# Mutating a minibinder against a Deinococcus spore coat protein U domain

The target is a spore coat protein U domain-containing protein from Deinococcus.

Target sequence: MRRYSVLFPLLLLPAQAAGTPQTVQVGAQVNRACVIATANQNPKINMGDYDATVSYGTNFVGEVTIDVYCNRGSSAPTRKINGSAVALNYGTALTTTLTRSAGGTLDSRVWMVHLSTSVMNDNASPFNGAQVYPTKVRAGWPSTPQFNAPSGQYAGSVVFSVEF

Starting minibinder sequence: MTITRENGKTVIRLPITIIWDDTPNDRRIAAQIKRSQARLRRTRAALVAAGLSPAEVKRRVQALEEKLDEENKAEDKAVAAAQ

Here is the predicted structure of the unmutated complex.
């Protein structure tokens, strides 16, 4: 009954000091990045029929919209069409020559329109939360008739670019 | 599409094809453009006739254009989903 209780208190002390959890510090840097949502699709502008007697003026006849997605809160990336950042209306448009395979050329006018930026809000999108810079690329005809273009089908291309 | 590093910047280049075609979808898209342009033209004319400043006309026409773009984008999505 009597005299062996003294040893139990000493066995409890060492276990407390050994139990400190390990802390691992982690860190990361988020770099600015932009991407074009239509990466596996070739964007197309269809200008329709050209008729030298009526196909002139300052309106566009074809367009495509290209969405540029950047990190949330990013400023606008530099956007260019054939190396120009300032082709932003018909008056500043670039002339792009279309060609027929059998010979002949047909000029077009190409420019951009910067649409309002917004934050993507679609939980089904892989770009949800991204800053969106929607950009139209428009094509129209020169203001003067082109009777020198032989009849047939014409094609060409322009390069849309984003710098960030 | 190409992605390069140039002068400390990343450059994305996306070719855009300019081509003639006459599919039913090409006709549908051409009709979208014509309807949108007609509506913008009528709205601009009405705002000018109402005496709005050139800056306010531009602002309101641009807002309508963005609304029409969203409607056309929704139509394109609905057409694609039906296929």

All structures and outcomes here are computed predictions, and none has been tested by experiment.

1. The first design makes the mutation I18K in the starting binder, which serves as the current lead. Ile18, on the binder's second strand, rests against the target's Met47 and Leu98 and shares a backbone hydrogen bond with Gly156. By the model, the mutant is less likely to bind. The lysine keeps those contacts, reaches the target's Ile45 and Val110, and hydrogen bonds to Thr96 and Ser108. This largely nonpolar pocket probably fits isoleucine's shape better, and the new bonds may not repay the cost of taking a charge out of water.

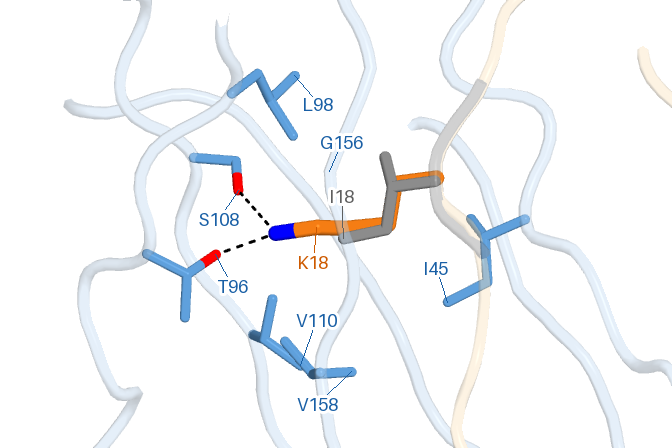
I18K with the target's Ile45, Thr96, Leu98, Ser108 and Val110, showing the old side chain in gray, the new one in orange and target residues in blue. Dashes in these pictures mark polar contacts in a single prediction; the text counts only contacts that most of the models share.

2. V11H changes a valine on the same binder strand that leans on the target's Glu163. The mutation is predicted to be harmless but no help, so the lead stands. Histidine lies against Glu163 too, and the binder's Lys9 now touches that residue as well. In a strand, neighboring side chains point in opposite directions, and this one probably faces outward, with room for a ring.

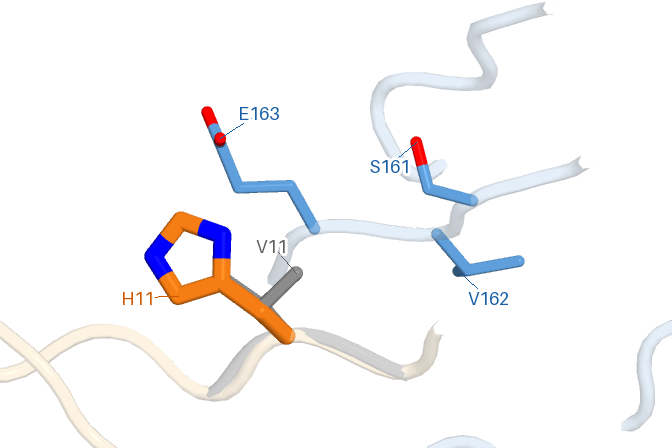
V11H beside the target's Ser161, Val162 and Glu163.

3. The binder's Ile16 nestles among the target's Pro43, Ile45, Val64, Val137, Val158 and Phe160, and I16V shortens it by a carbon. The model finds this design about as likely to bind as the current lead, which is kept. Valine loses touch with Val64, Val137 and Phe160, but retains the other contacts and the backbone hydrogen bond to Val158. A nonpolar, beta-branched residue seems to be enough here, even without filling the pocket.

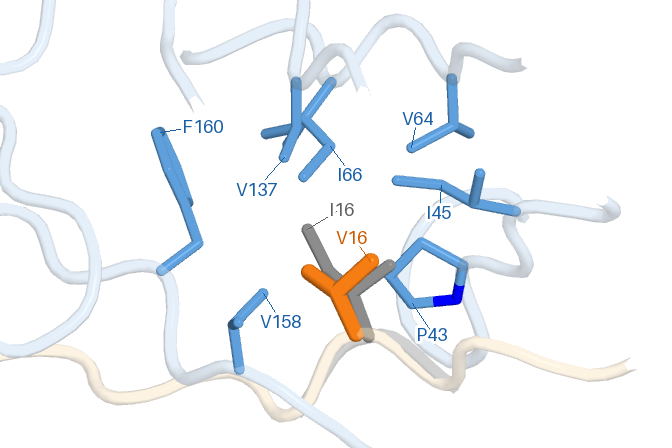
I16V among the target's Pro43, Ile45, Val64, Val137, Val158 and Phe160.

4. I18L swaps the binder isoleucine that sits against the target's Met47 and Leu98 for its isomer. The change is predicted to be harmful and is dropped. Leucine keeps the old contacts and adds packing with the target's Ile45, Thr96 and Gly156, so the contacts alone do not explain the result. Since lysine also fares worse, the position may favor isoleucine's branch next to the backbone, a shape that suits strands.

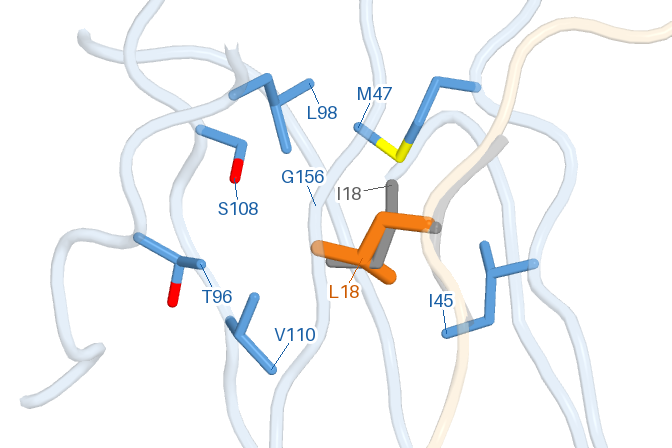
I18L with the target's Ile45, Met47, Thr96, Leu98 and Gly156.

5. Pro15 of the binder only grazes the target's Pro43, Val158 and Val159, and P15V replaces it with valine. The predicted chance of binding hardly moves, and the lead is unchanged. Valine brushes the same residues, along with the target's Ser157. Although valine usually suits a strand better than proline does, this position probably has too little contact with the target for that to matter.

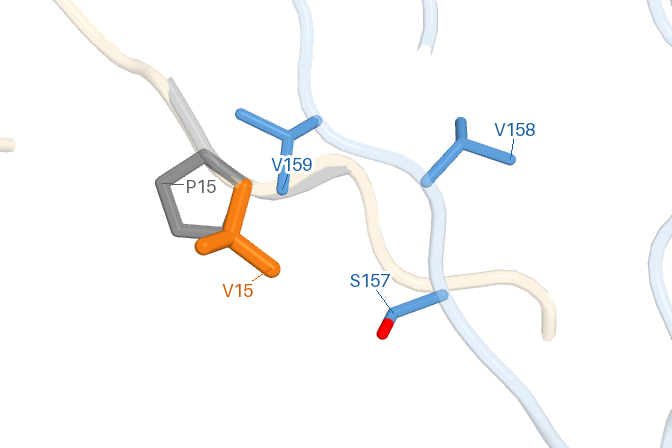
P15V near the target's Ser157, Val158 and Val159.

6. In the loop just past the binder's second strand, Ile19 lies against the target's Lys44 and shares a backbone hydrogen bond with Ile45. I19A trims it to a methyl group. This is predicted to be neutral, and the lead keeps its isoleucine. Alanine gives up Lys44, but touches the target's Ala155 and adds a backbone bond with Met47. The binder's Thr17 now meets Lys44, which may make up for the loss.

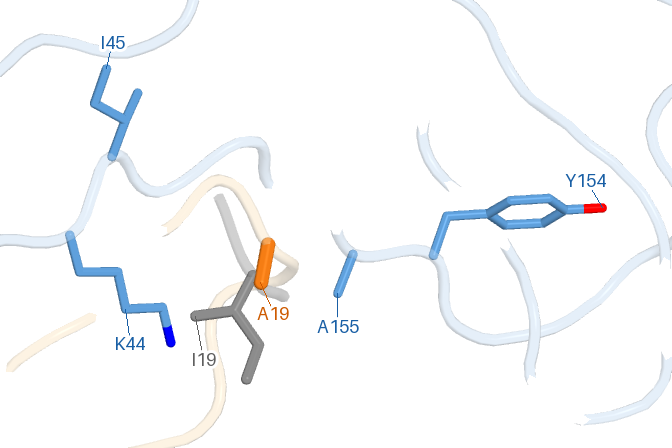
I19A with the target's Lys44, Ile45, Tyr154 and Ala155.

7. I19V makes a smaller cut to the same binder residue, again where it meets the target's Lys44. By the model, binding is neither more nor less likely, so this mutation is not carried forward either. Valine preserves the Lys44 contact and the backbone bond to the target's Ile45, while the binder's Asp21 gains a salt bridge with Lys44. Isoleucine's extra carbon appears to be dispensable.

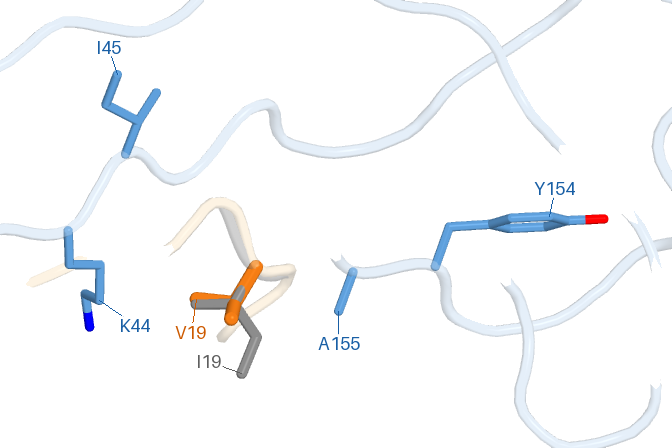
I19V with the target's Lys44, Ile45, Tyr154 and Ala155.

8. The next binder residue in the loop, Trp20, covers the target's Gly48 and Gln153 and hydrogen bonds to Asp49. W20L replaces it with leucine. The model rates this design much less likely to bind, and it is set aside. Leucine loses all of those contacts, settling instead against the target's Trp141 and Tyr154 and making a backbone bond with the latter. The site probably benefits from tryptophan's pairing of a broad, flat ring with a hydrogen bond donor, and a leucine side chain offers neither.

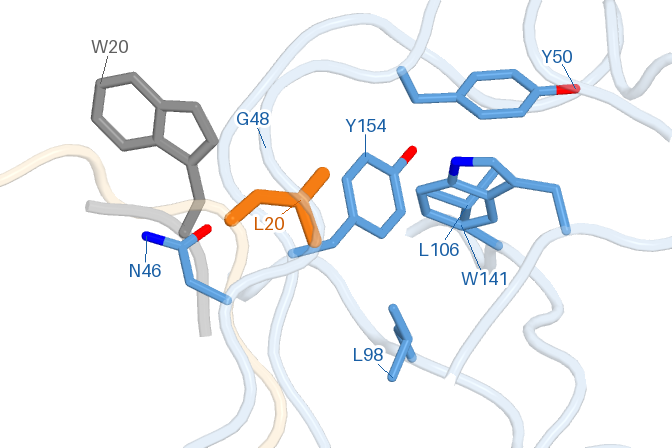
W20L with the target's Gly48, Trp141 and Tyr154.

9. On the binder's first helix, Gln37 rests on the target's Phe60 and hydrogen bonds to its backbone. Q37N keeps the amide but shortens its reach. The mutation is predicted to be helpful, and this design becomes the current lead. Asparagine holds on to both interactions and also touches the target's Asn59. Elsewhere, the binder's Ile33 meets Val61, its Leu40 meets Phe60, and its Gln62 bonds to the backbone of His114. The shorter side chain may let the helices settle closer to the target.

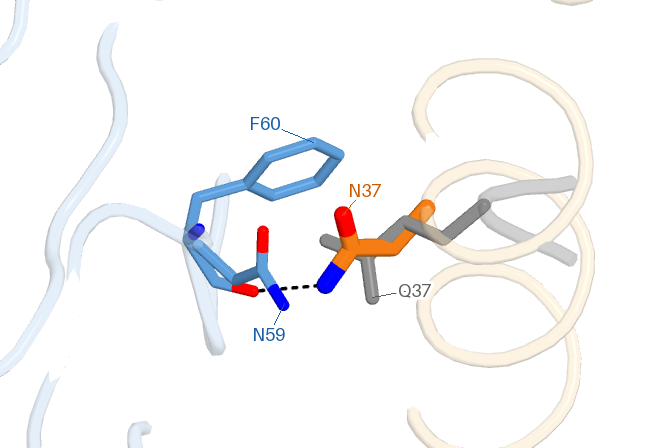
Q37N beside the target's Asn59 and Phe60.

10. K9V, made in the lead that now carries Asn37, alters a lysine early in the binder's second strand that lies against the target's last residue, Phe164. Binding becomes less likely in the model, so the lysine stays. Valine scarcely reaches the ring, and the binder's Leu40 and Gln62 lose their recently gained contacts. Lysine's long hydrocarbon stem may cover Phe164 in a way valine cannot, though the distant changes make the cause uncertain.

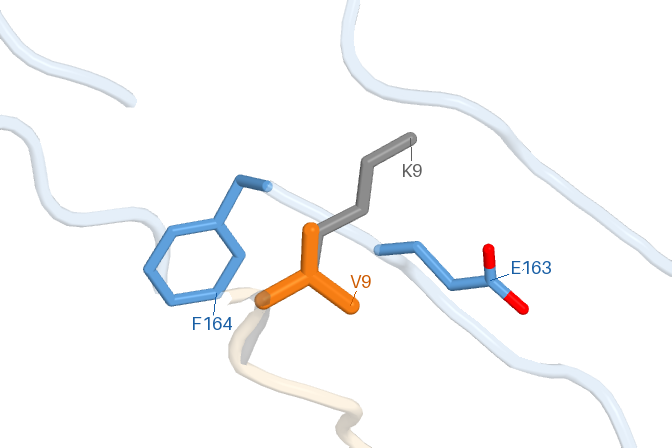
K9V near the target's Glu163 and Phe164.

11. I19L puts leucine in place of the binder isoleucine that packs against the target's Lys44. The predicted effect is very harmful, and the lead is retained. Leucine trades Lys44 for the target's Asn46 and makes backbone bonds with Ile45 and Met47, while the binder's first helix loses contacts with Asn59, Phe60 and Glu63. Losing Lys44 is an incomplete explanation, because alanine does so without penalty. Leucine's shape may shift the loop and helix, but alanine and valine are tested in the earlier lead, so the comparison is imperfect.

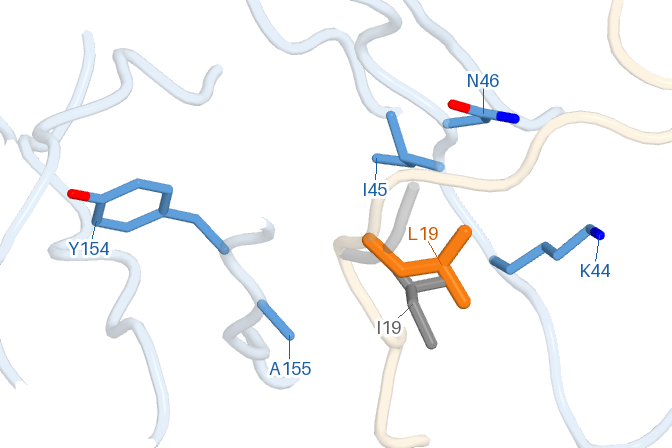
I19L with the target's Lys44, Ile45, Asn46, Tyr154 and Ala155.

12. Glu66, on the binder's second helix, touches the target's Leu115 and Ser116 and hydrogen bonds to the serine's side chain and backbone. E66L makes it nonpolar. The resulting design is far less likely to bind, by the model, and is discarded. Leucine still meets Leu115, but its side chain cannot form hydrogen bonds. This target loop seems to need a polar partner, for which hydrophobic contact is a poor substitute.

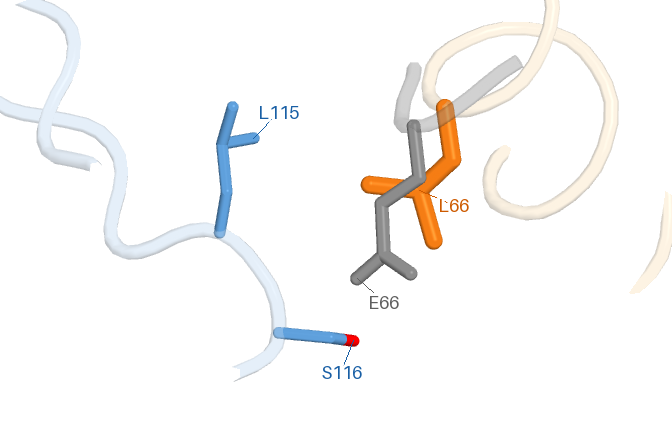
E66L beside the target's Leu115 and Ser116.

13. I33N introduces an amide on the binder's first helix, where Ile33 lies along the target's Phe60, Val61, Gly62 and Glu63. The model predicts harm, so Ile33 remains. Asparagine only skims that stretch, and the binder's Asn37 loses contact with the target's Asn59. Glycine has no side chain, so the surface at Gly62 probably suits a bulky nonpolar residue that can lie over it.

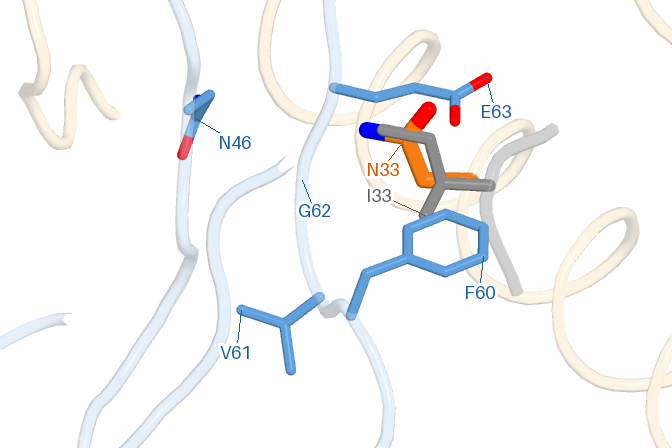
I33N with the target's Asn46, Phe60, Val61, Gly62 and Glu63.

14. I19G removes the binder side chain that rests against the target's Lys44 altogether. A large drop in the likelihood of binding is predicted, and the current lead holds. Glycine makes backbone bonds with the target's Ile45 and Met47, as alanine does, but the binder's Asn37, Leu40 and Gln62 each lose a contact. Its flexibility may loosen the link between strand and helix. Taken together, the variants suggest that position 19 tolerates a small or beta-branched side chain, but neither leucine nor a bare backbone.

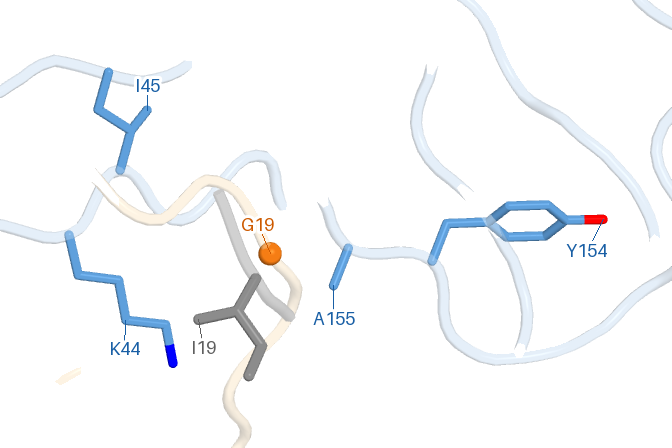
I19G with the target's Lys44, Ile45, Tyr154 and Ala155.

15. Lys73, on the binder's second helix, forms a salt bridge with the target's Asp67. K73Y exchanges the charge for an aromatic ring. By the model, this design is more likely to bind, and it takes over as the current lead. Tyrosine hydrogen bonds to Asp67 and packs against it and the target's Thr65, Leu115 and Pro134. The binder's Asp69 also gains a salt bridge with Arg138, although Trp20, Ile33 and Asn37 each give up a contact. The ring probably helps by covering a partly nonpolar patch while its hydroxyl still serves the aspartate.

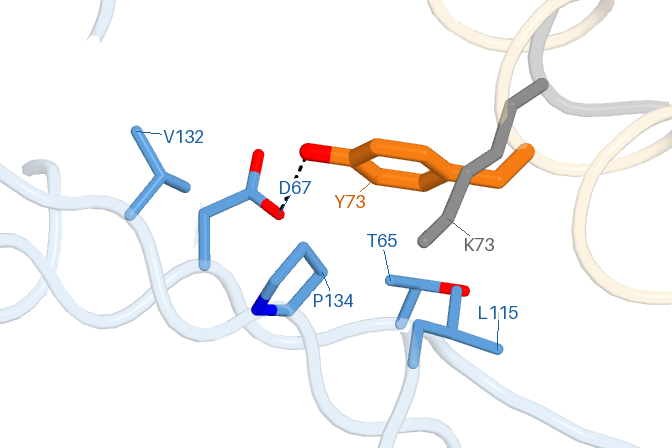
K73Y with the target's Thr65, Asp67, Leu115, Val132 and Pro134, with the old binder laid onto the new pose.

16. I12V is made in the lead carrying Asn37 and Tyr73. The binder's Ile12 touches the target's Phe164 and shares a backbone hydrogen bond with Val162. Shortening it is predicted to be harmless, with no gain, so the lead stays as it is. Valine keeps the backbone bond and meets the target's Ile36 in place of Phe164. One nonpolar contact appears to stand in for the other.

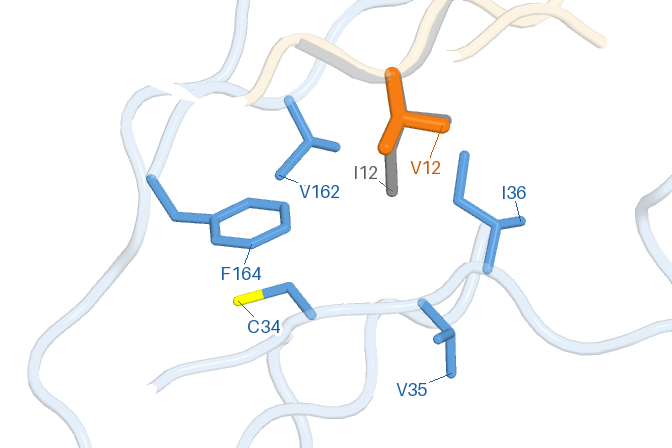
I12V with the target's Ile36, Val162 and Phe164.

The best design overall carries Q37N and K73Y. The model finds it much more likely to bind than the starting binder and is confident in its interface.

Final sequence: MTITRENGKTVIRLPITIIWDDTPNDRRIAAQIKRSNARLRRTRAALVAAGLSPAEVKRRVQALEEKLDEENYAEDKAVAAAQ

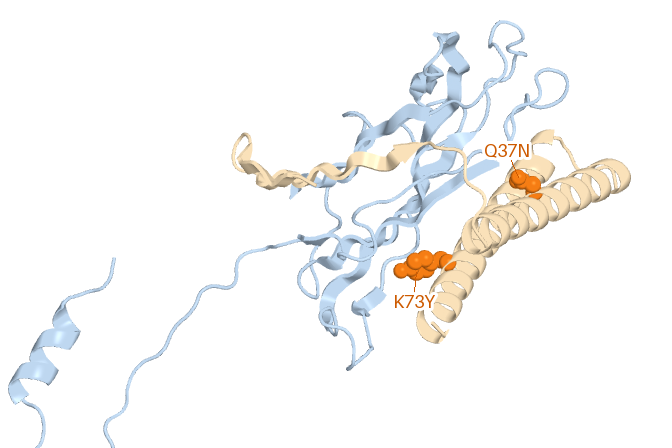
The final complex, with the target in pale blue, the binder in pale orange and the side chains that differ from the start as orange spheres.

The predictions favor a binder that lays a strand alongside the target's last strand, bonding backbone to backbone from Gly156 to Phe164, and also with Pro43 and Ile45 on the other side. Binder positions 12, 14, 16 and 18 supply nonpolar side chains. Valine serves as well as isoleucine at 12 and 16, whereas 18 prefers isoleucine to lysine or leucine. Positions 11 and 15 accept the changes tried, and position 9 does better with lysine than valine. In the loop, the model favors tryptophan at 20, over the target's Gly48 and Asp49, and disfavors leucine at 19 or 20 and glycine at 19.

On the helices, the predictions favor a bulky nonpolar residue at binder position 33, a short amide at 37 for the backbone of the target's Phe60, and tyrosine at 73 beside Asp67, Leu115 and Pro134. The target's Ser116 appears to want a hydrogen bonding partner, supplied by the binder's Glu66 in earlier leads and by Glu70 in the final model, while other acidic binder residues pair with Lys44 and Arg138. The changes to avoid on the helices are those that mismatch the surface, such as asparagine at 33 or leucine at 66.